# Mutating a minibinder against the anti-sigma F factor antagonist

The target is the anti-sigma F factor antagonist from Clostridia.

Target sequence: MALQLEKRDRSLIAFIDGELDHHCAASIRETLDSAYQQAQIKNLILDFSKLTFMDSSGIGVIIGRYKMVQAGKGKMLITGISANVLRLLTLSGIHKIIPIVNNVETALKTV

Starting binder: PPESVEEVEEAVDEIDVDALDYDSAVRRYTQLIRGLGLPRFTATQAQELRDYGEVVAEHQGPDALRRVKRFLIEQLREFLARLRRRRRRRRRR

Structure prediction before any mutation:
């Protein structure tokens, strides 16, 4: 699992490569929270284009970050999803909570 | 002592998910994961799963919790299957 971060304007963009599961959830949470709290970041964009697997710990990371971003009155979006990841987000109900857009460029225009 | 993946899978199969409310399902999930000796499942993670139920109920109504608790247990099954495959590969050396 690899996590790459970019800052563009007031948005933090996180690219998750590999698995978001029980093994890495704590590390991803810590890294995202530290980066989100630095500078004048307001929005969070999660790019799942290289995400291969996600379990309930991954759902927890997503929901915790959603609550954090909502408390700061920012916007959170998910992008870059495969058909399998979309099915998972749909079954979990996340698709009705967090907007899903095609790519990072579109997400940046939406925030 | 830690339970085997197979023992936890049997326990998961015995869960009557429809008889559990969402908070009880999260507690059972937490108990089972911790039984494997996976100390990375923290109190923060358990709270996030409780928050997940709250957020889903707010956006989709409380009836959605029936689907979400089933989803939670199924994702546990998938995690266990992946863990079982990893442990069998290590034993084949």
């Amino acid at each position: 699992m690899a996590l790459q971060l970019e800052k563009r304007d007031r948005s933090l963009i996180a690219f998750i490569d590999g698995e978001l599961d029980h093994h890495c959830a704590a590390s991803i949470r810590e890294t995202l929270d530290s980066a989100y709290q630095q500078a004048q970041i307001k929005n969070l964009i999660l790019d799942f284009s290289k995400l291969t697997f996600m379990d309930s710990s991954g759902i927890g990371v997503i929901i915790g970050r959603y609550k954090m971003v909502q408390a700061g009155k920012g916007k959170m979006l998910i992008t870059g999803i495969s058909a399998n990841v979309l099915r998972l987000l749909t079954l979990s109900g996340i698709h009705k909570i967090i907007p899903i857009v095609n790519n990072v460029e579109t997400a940046l225009k939406t925030v | 002592p830690p339970e085997s993946v197979e023992e936890v899978e049997e326990a998961v199969d015995e869960i009557d998910v429809d008889a559990l409310d969402y908070d009880s399902a999260v507690r059972r999930y937490t108990q089972l994961i911790r039984g494997l000796g996976l100390p990375r499942f923290t109190a923060t993670q358990a709270q996030e799963l409780r928050d997940y139920g709250e957020v889903v109920a707010e956006h989709q109504g409380p009836d959605a919790l029936r689907r979400v608790k089933r989803f939670l247990i199924e994702q546990l099954r998938e995690f266990l299957a992946r863990l079982r495959r990893r442990r069998r590969r290590r034993r084949r050396r």

All structures and binding effects described here are computed, and none has been measured.

## 1. E48→I

The first mutant carries E48→I, in the binder's third helix. The original glutamate forms salt bridges with target R29 and R65 and rests against target G60.

Predicted affinity falls sharply, and the starting design remains the running best. Isoleucine keeps the G60 contact but cannot pair with the arginines, which probably leaves their positive charges without a partner. Binder T44 and D51 also lose their packing against target R29 and K67, respectively.

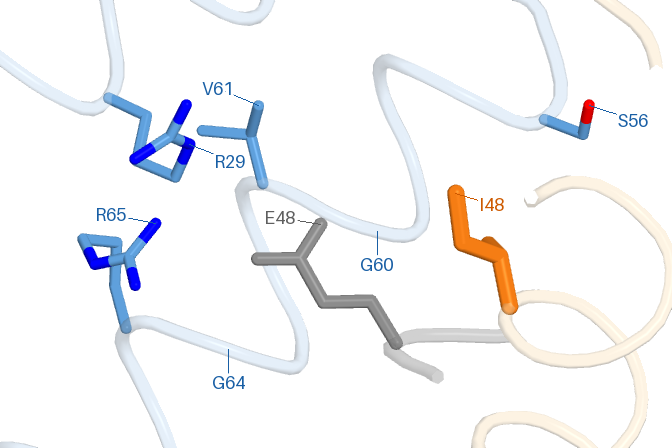
E48→I beside target R29, G60 and R65, with the old side chain in gray, the new one in orange and target residues in blue. Only one of the repeated predictions is pictured each time, with dashes for its possible hydrogen bonds; only those that persist from model to model count as bonds in the text.

## 2. V55→I

Farther along helix 3, V55→I enlarges a side chain that sits against target I63, Y66 and I97.

The mutant ranks about level with the running best and is not kept. Isoleucine retains Y66 and I97 while trading I63 for K67. Small gains and losses occur elsewhere, and either branched hydrophobic residue seems acceptable here.

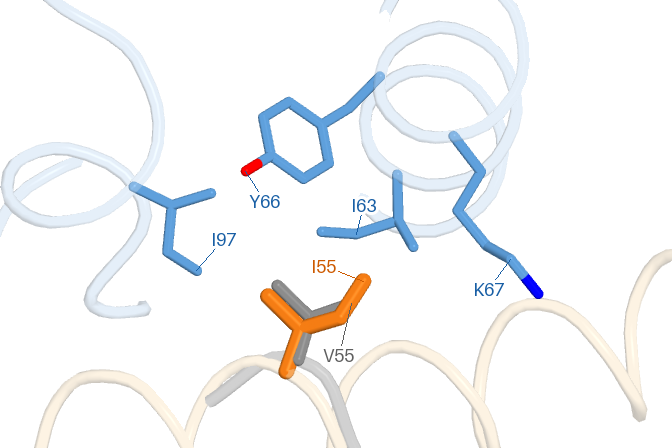
V55→I with target I63, Y66, K67 and I97.

## 3. D51→E, R67→F, F71→V and L72→A

This mutant combines D51→E in helix 3 with R67→F, F71→V and L72→A in helix 4. D51 forms a salt bridge with target K67, and binder R67 hydrogen-bonds to the backbone of target L91. F71 lies against target I59, L88, L91 and S92, while L72 grazes target S56.

The combination scores far below the running best. The salt bridge and hydrogen bond disappear, V71 keeps only S92, and A72 has no lasting contact. Removing a large ring from a hydrophobic patch is a plausible cost, but no single mutation can be blamed.

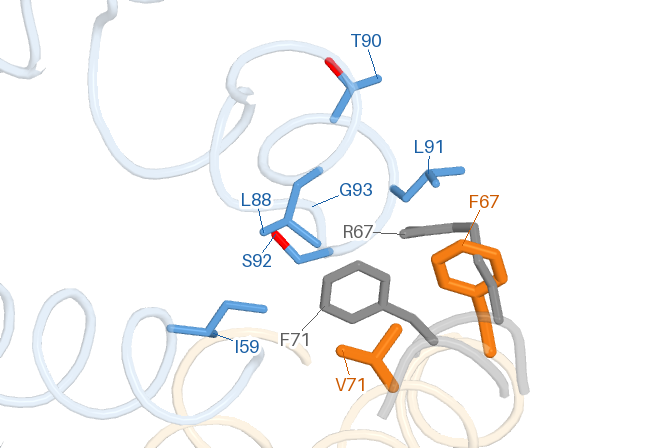
F71→V and R67→F with target I59, L88, L91 and S92.

## 4. E54→R

E54→R reverses the charge of a helix 3 residue that only brushes target K67.

Predicted affinity is essentially unchanged, and the running best stands. The arginine puts a positive charge near the lysine, yet there is no evident penalty, perhaps because flexible side chains at an interface's edge can avoid each other.

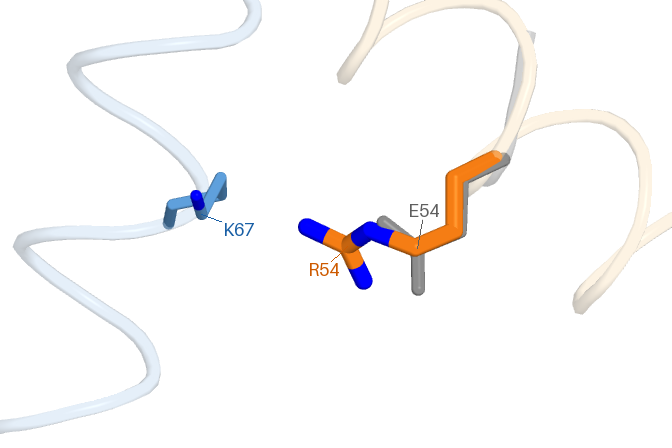
E54→R next to target K67.

## 5. F41→L, Q45→E, E48→R and L72→I

Here F41→L, in the loop before helix 3, joins Q45→E, E48→R and L72→I. On the target, F41 contacts H22, Q45 hydrogen-bonds to S57, E48 pairs with R29 and R65, and L72 lightly meets S56.

This mutant underperforms badly in silico and is dropped. The prediction yields no reliable binding arrangement, so new contacts cannot be read. An arginine facing the target's arginines is a likely source of repulsion, although the other mutations may contribute.

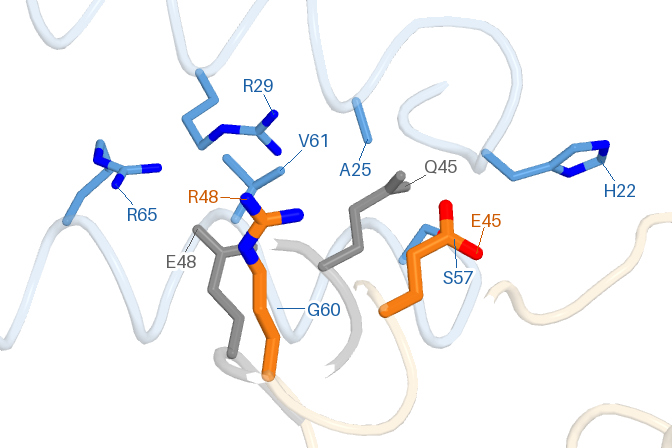
E48→R and Q45→E with target H22, R29, S57 and R65.

## 6. Q45→L

Q45→L replaces the helix 3 glutamine that hydrogen-bonds to target S57.

Predicted affinity rises, and this mutant becomes the running best. Leucine lies against S57 without the hydrogen bond. Elsewhere, the backbone of binder L72 gains a hydrogen bond to target S56 and binder F79 reaches target D21, while a few other contacts fade. A nonpolar side chain may be cheaper to bury here than an amide, which must shed bound water.

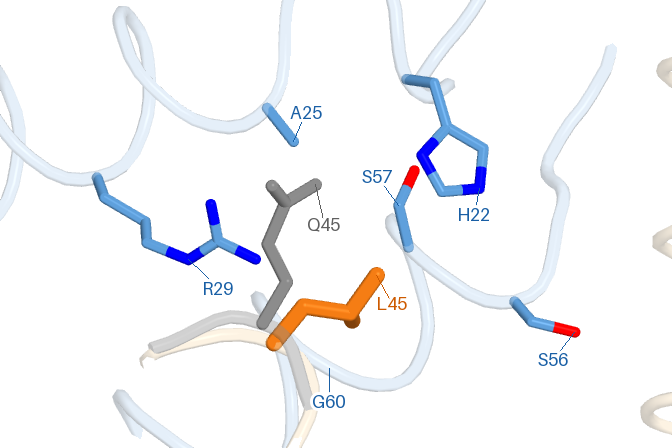
Q45→L with target H22, R29, S56 and S57.

## 7. Y52→R

The next mutation is Y52→R, in the middle of helix 3. The tyrosine nestles against target I59, I63 and S92 and hydrogen-bonds to the S92 backbone.

The mutant ranks worse, so tyrosine stays. Arginine still reaches the isoleucines but loses S92, and binder F71 loses target I59. This largely hydrophobic site probably prefers a ring with a hydroxyl to a flexible, charged chain.

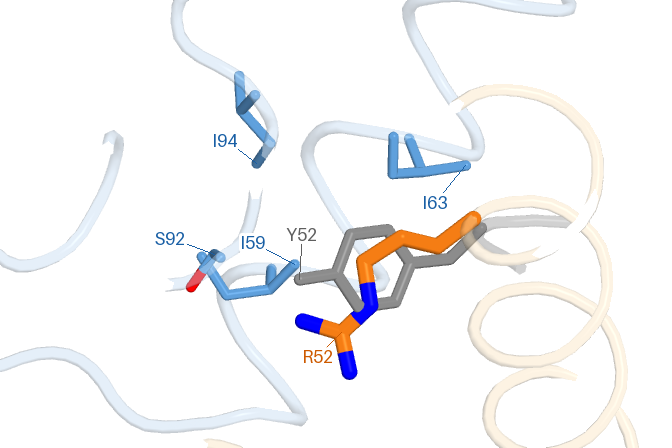
Y52→R among target I59, I63, S92 and I94.

## 8. E54→D

E54→D shortens a binder glutamate that, in the current running best, forms a salt bridge with target K67.

The two designs score about the same, and glutamate is retained. Aspartate makes no persistent contact with the target. Together with the tolerated arginine in mutant 4, this suggests that the bridge from position 54 adds little.

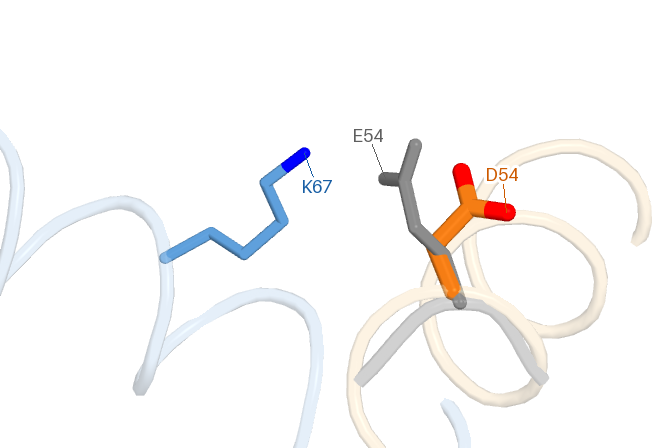
E54→D next to target K67.

## 9. I33→K

In helix 2, I33→K puts a charge in place of a hydrophobic side chain touching target H22.

Predicted affinity holds roughly steady, leaving the running best as it is. Lysine gives up H22 and just skims target S56 and S57, while binder Y29 moves its hydrogen bond from H22 to S56. This corner appears able to rearrange at little cost.

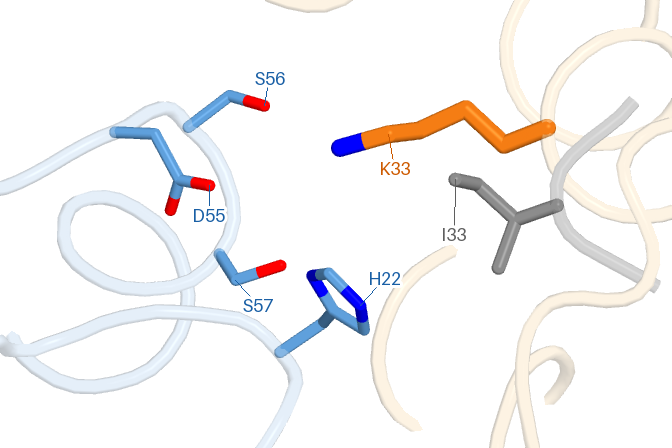
I33→K with target H22, D55, S56 and S57.

## 10. E48→D

E48→D keeps the negative charge but removes one methylene group. The glutamate currently pairs with target R29 and R65 and lies across target G60 and G64.

The mutant scores below the running best and is set aside. Aspartate holds R29 and G60 but loses R65 and G64, and a new hydrogen bond from binder T44 to R29 does not make up the difference. Reach seems to matter as well as charge.

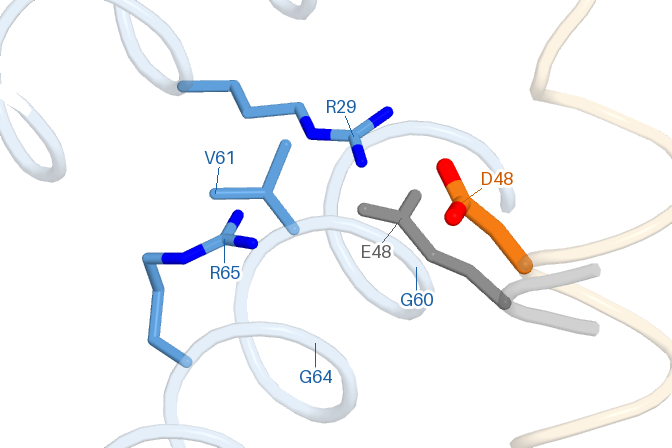
E48→D with target R29, G60, G64 and R65.

## 11. H59→F

H59→F exchanges one ring for another near the end of helix 3, where the binder's histidine touches target I97.

The ranking hardly moves, and histidine stays. Phenylalanine keeps I97 and adds target K96, while binder E54 loses its bridge to target K67. The extra hydrophobic contact brings no clear predicted benefit.

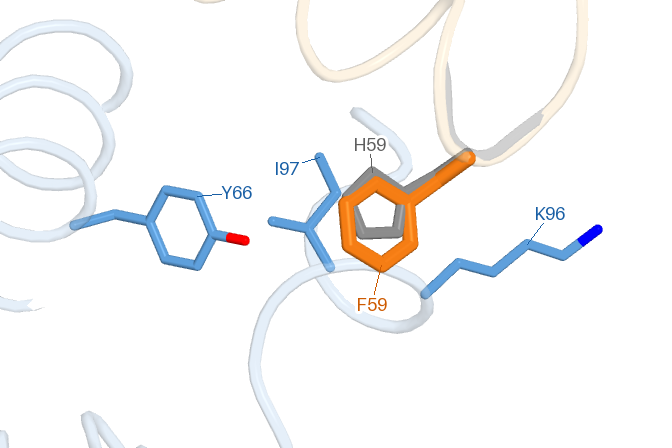
H59→F with target Y66, K96 and I97.

## 12. F41→G

F41→G removes a side chain from the binder's loop. Although it touched target H22 in the starting design, this phenylalanine has no consistent target contact in the running best.

The mutant outperforms the running best in silico and takes its place, carrying L45 and G41 forward. Glycine makes only glancing contact with target R29, so the contacts do not explain the gain. Greater backbone freedom in the loop is one possibility.

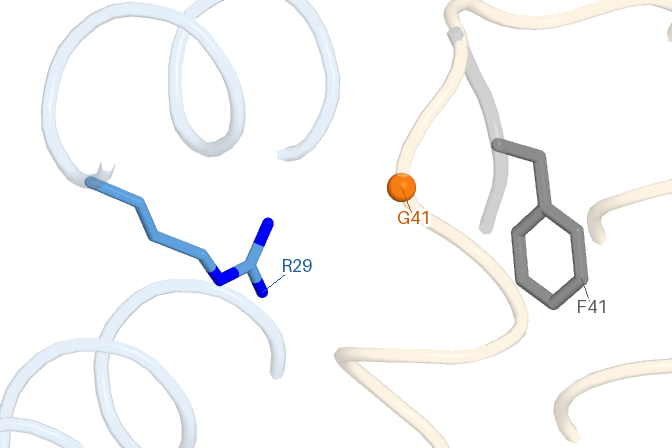
F41→G near target R29.

## 13. R66→P

R66→P introduces proline early in the binder's fourth helix, replacing an arginine that does not engage the target.

Predicted affinity stays about where it was, and the mutation is not adopted. Proline does not engage the target either. It often disrupts helices, but is generally better tolerated near their beginnings, which may apply here.

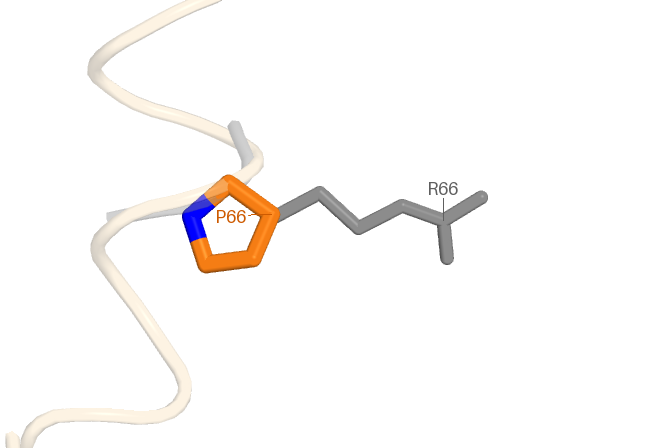
R66→P, with no target residue close enough to be drawn.

## 14. E48→D

E48→D returns, now in the binder containing G41. As before, glutamate bridges target R29 and R65 and covers G60 and G64.

Predicted affinity falls again, so E48 remains. Aspartate once more loses R65 and G64, and binder L72 also loses its backbone hydrogen bond to target S56. The repeat supports the inference that only the longer acid spans the arginine pair.

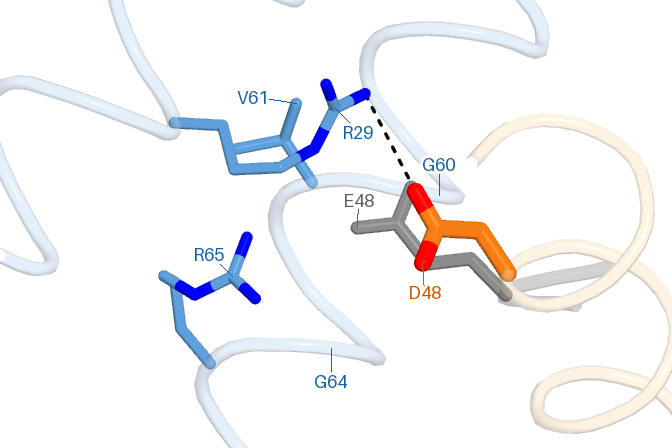
E48→D with target R29, G60, G64 and R65.

## 15. R40→Y, E48→Y, E54→A and F79→Y

The mutations are R40→Y in the loop, E48→Y and E54→A in helix 3, and F79→Y in helix 4. R40 grazes target A26, E48 holds target R29 and R65, and E54 currently has no stable partner. F79 lies against target D21, H22, H23 and D55.

The mutant ranks far worse and is discarded. Its position on the target is too uncertain to assign contacts. Loss of the glutamate at 48 fits the earlier results, but its effect cannot be separated from the rest.

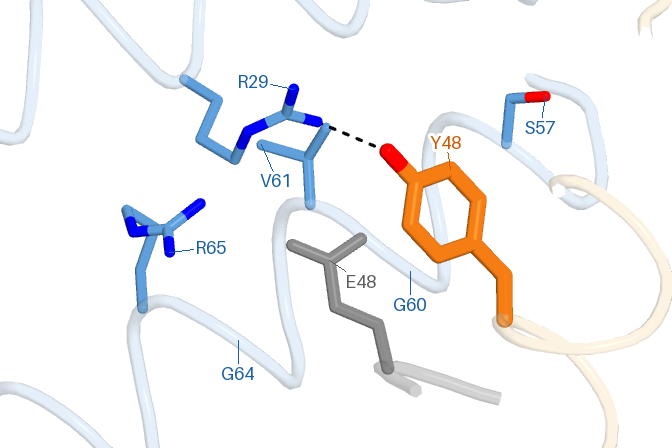
E48→Y with target R29, G60, G64 and R65.

## 16. I33→V, V55→I, V68→L and E74→G

This mutant brings together I33→V, V55→I and, in helix 4, V68→L and E74→G. I33 touches target H22, V55 meets target Y66 and I97, V68 skims target S92, and E74 has no regular contact.

It scores above the running best and replaces it, so all four mutations are kept. V33 retains H22, I55 touches its neighbors only lightly, L68 settles against S92, and G74 stays clear of the target. Binder Y52 gains hydrogen bonds to the backbone of target G93 and I94, while binder Q60 loses its bond to G93. Binder R40 gains one to target S27. A closer fit around S92 may help, but no mutation can take sole credit, and V55→I alone was neutral earlier.

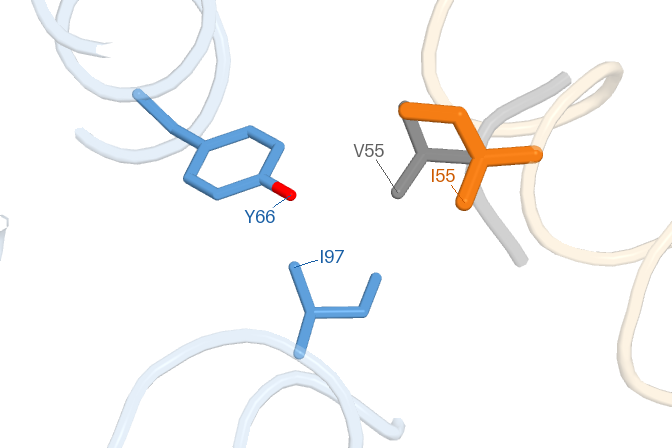
V55→I with target Y66 and I97.

## 17. P2→L, R34→E, T42→A and I55→V

P2→L near the N-terminus, R34→E in helix 2 and T42→A in helix 3 alter residues with no sustained target contact. They come with I55→V, which reverts the residue lightly touching target Y66 and I97.

The mutant underperforms in silico, and none of its mutations is kept. V55 rests against I97, the other new residues stay off the target, and binder R40 loses its hydrogen bond to target S27. Since valine and isoleucine were interchangeable in mutant 2, indirect effects on the binder's shape are possible, but the cause is unresolved.

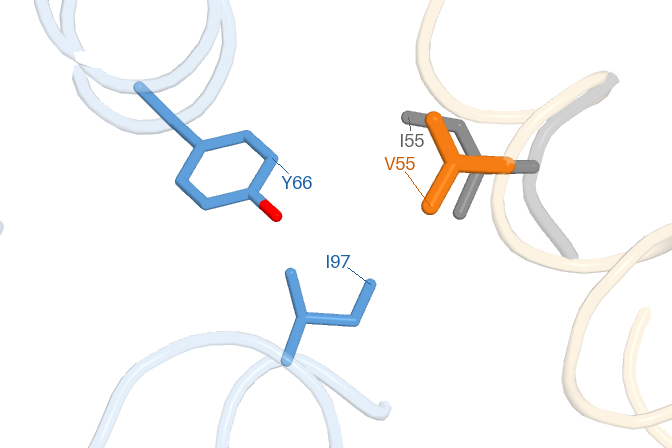
I55→V with target Y66 and I97.

## 18. L49→M

L49→M replaces a branched helix 3 side chain that sits against target I59.

Predicted affinity falls, and leucine stays. Methionine contacts target S56 instead of I59, and the hydrogen bond from binder R40 to target S27 disappears. Leucine's compact shape probably suits this hydrophobic spot better than a longer, more flexible chain.

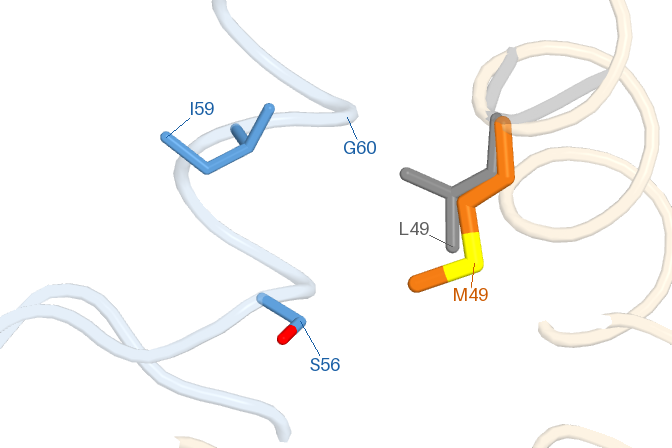
L49→M with target S56, I59 and G60.

## The final design and what the target wants

Mutant 16 is the best design overall. It carries I33→V, F41→G, Q45→L, V55→I, V68→L and E74→G, has a confidently predicted interface, and ranks far better than the start.

Final binder: PPESVEEVEEAVDEIDVDALDYDSAVRRYTQLVRGLGLPRGTATLAQELRDYGEIVAEHQGPDALRRLKRFLIGQLREFLARLRRRRRRRRRR

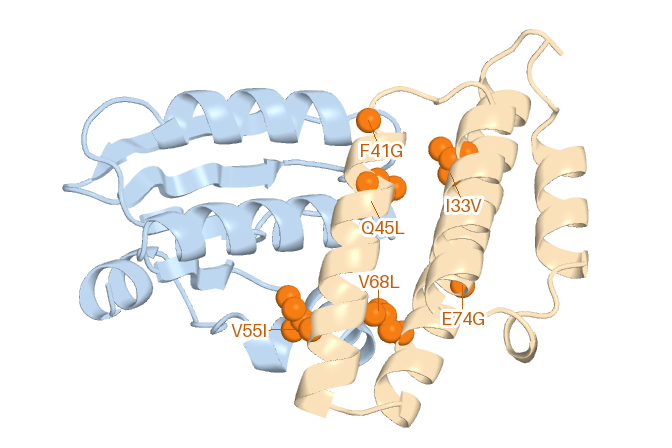
The final complex, with the target in pale blue, the binder in pale orange and the side chains that differ from the start as orange spheres.

The predictions favor an interface carried by binder helices 3 and 4. Their clearest preference is glutamate at 48, long enough to pair with target R29 and R65 across G60 and G64. Nearby, they favor leucine over glutamine at 45, against target S57, and leucine over methionine at 49, against target I59. At 52 they favor tyrosine, whose ring covers target I59 and I63 and whose hydroxyl can hydrogen-bond to the backbone around S92. Glycine is preferred to phenylalanine at loop position 41.

Other contacts appear in the final model without having been tested singly. Binder F71 covers target I59, L88 and L91, with binder L68 alongside on S92, and binder F79 lies against target D21, H22, H23 and F53. Binder D51 pairs with target K67, binder R40 with target E30, and binder R82 and R86 with target E19. Binder positions 33, 54, 55, 59 and 66 tolerate the single mutations tried.

The predictions argue against shortening or removing the acid at 48, placing arginine at 52 or using methionine at 49. Less certainly, they also discourage shrinking the ring at 71.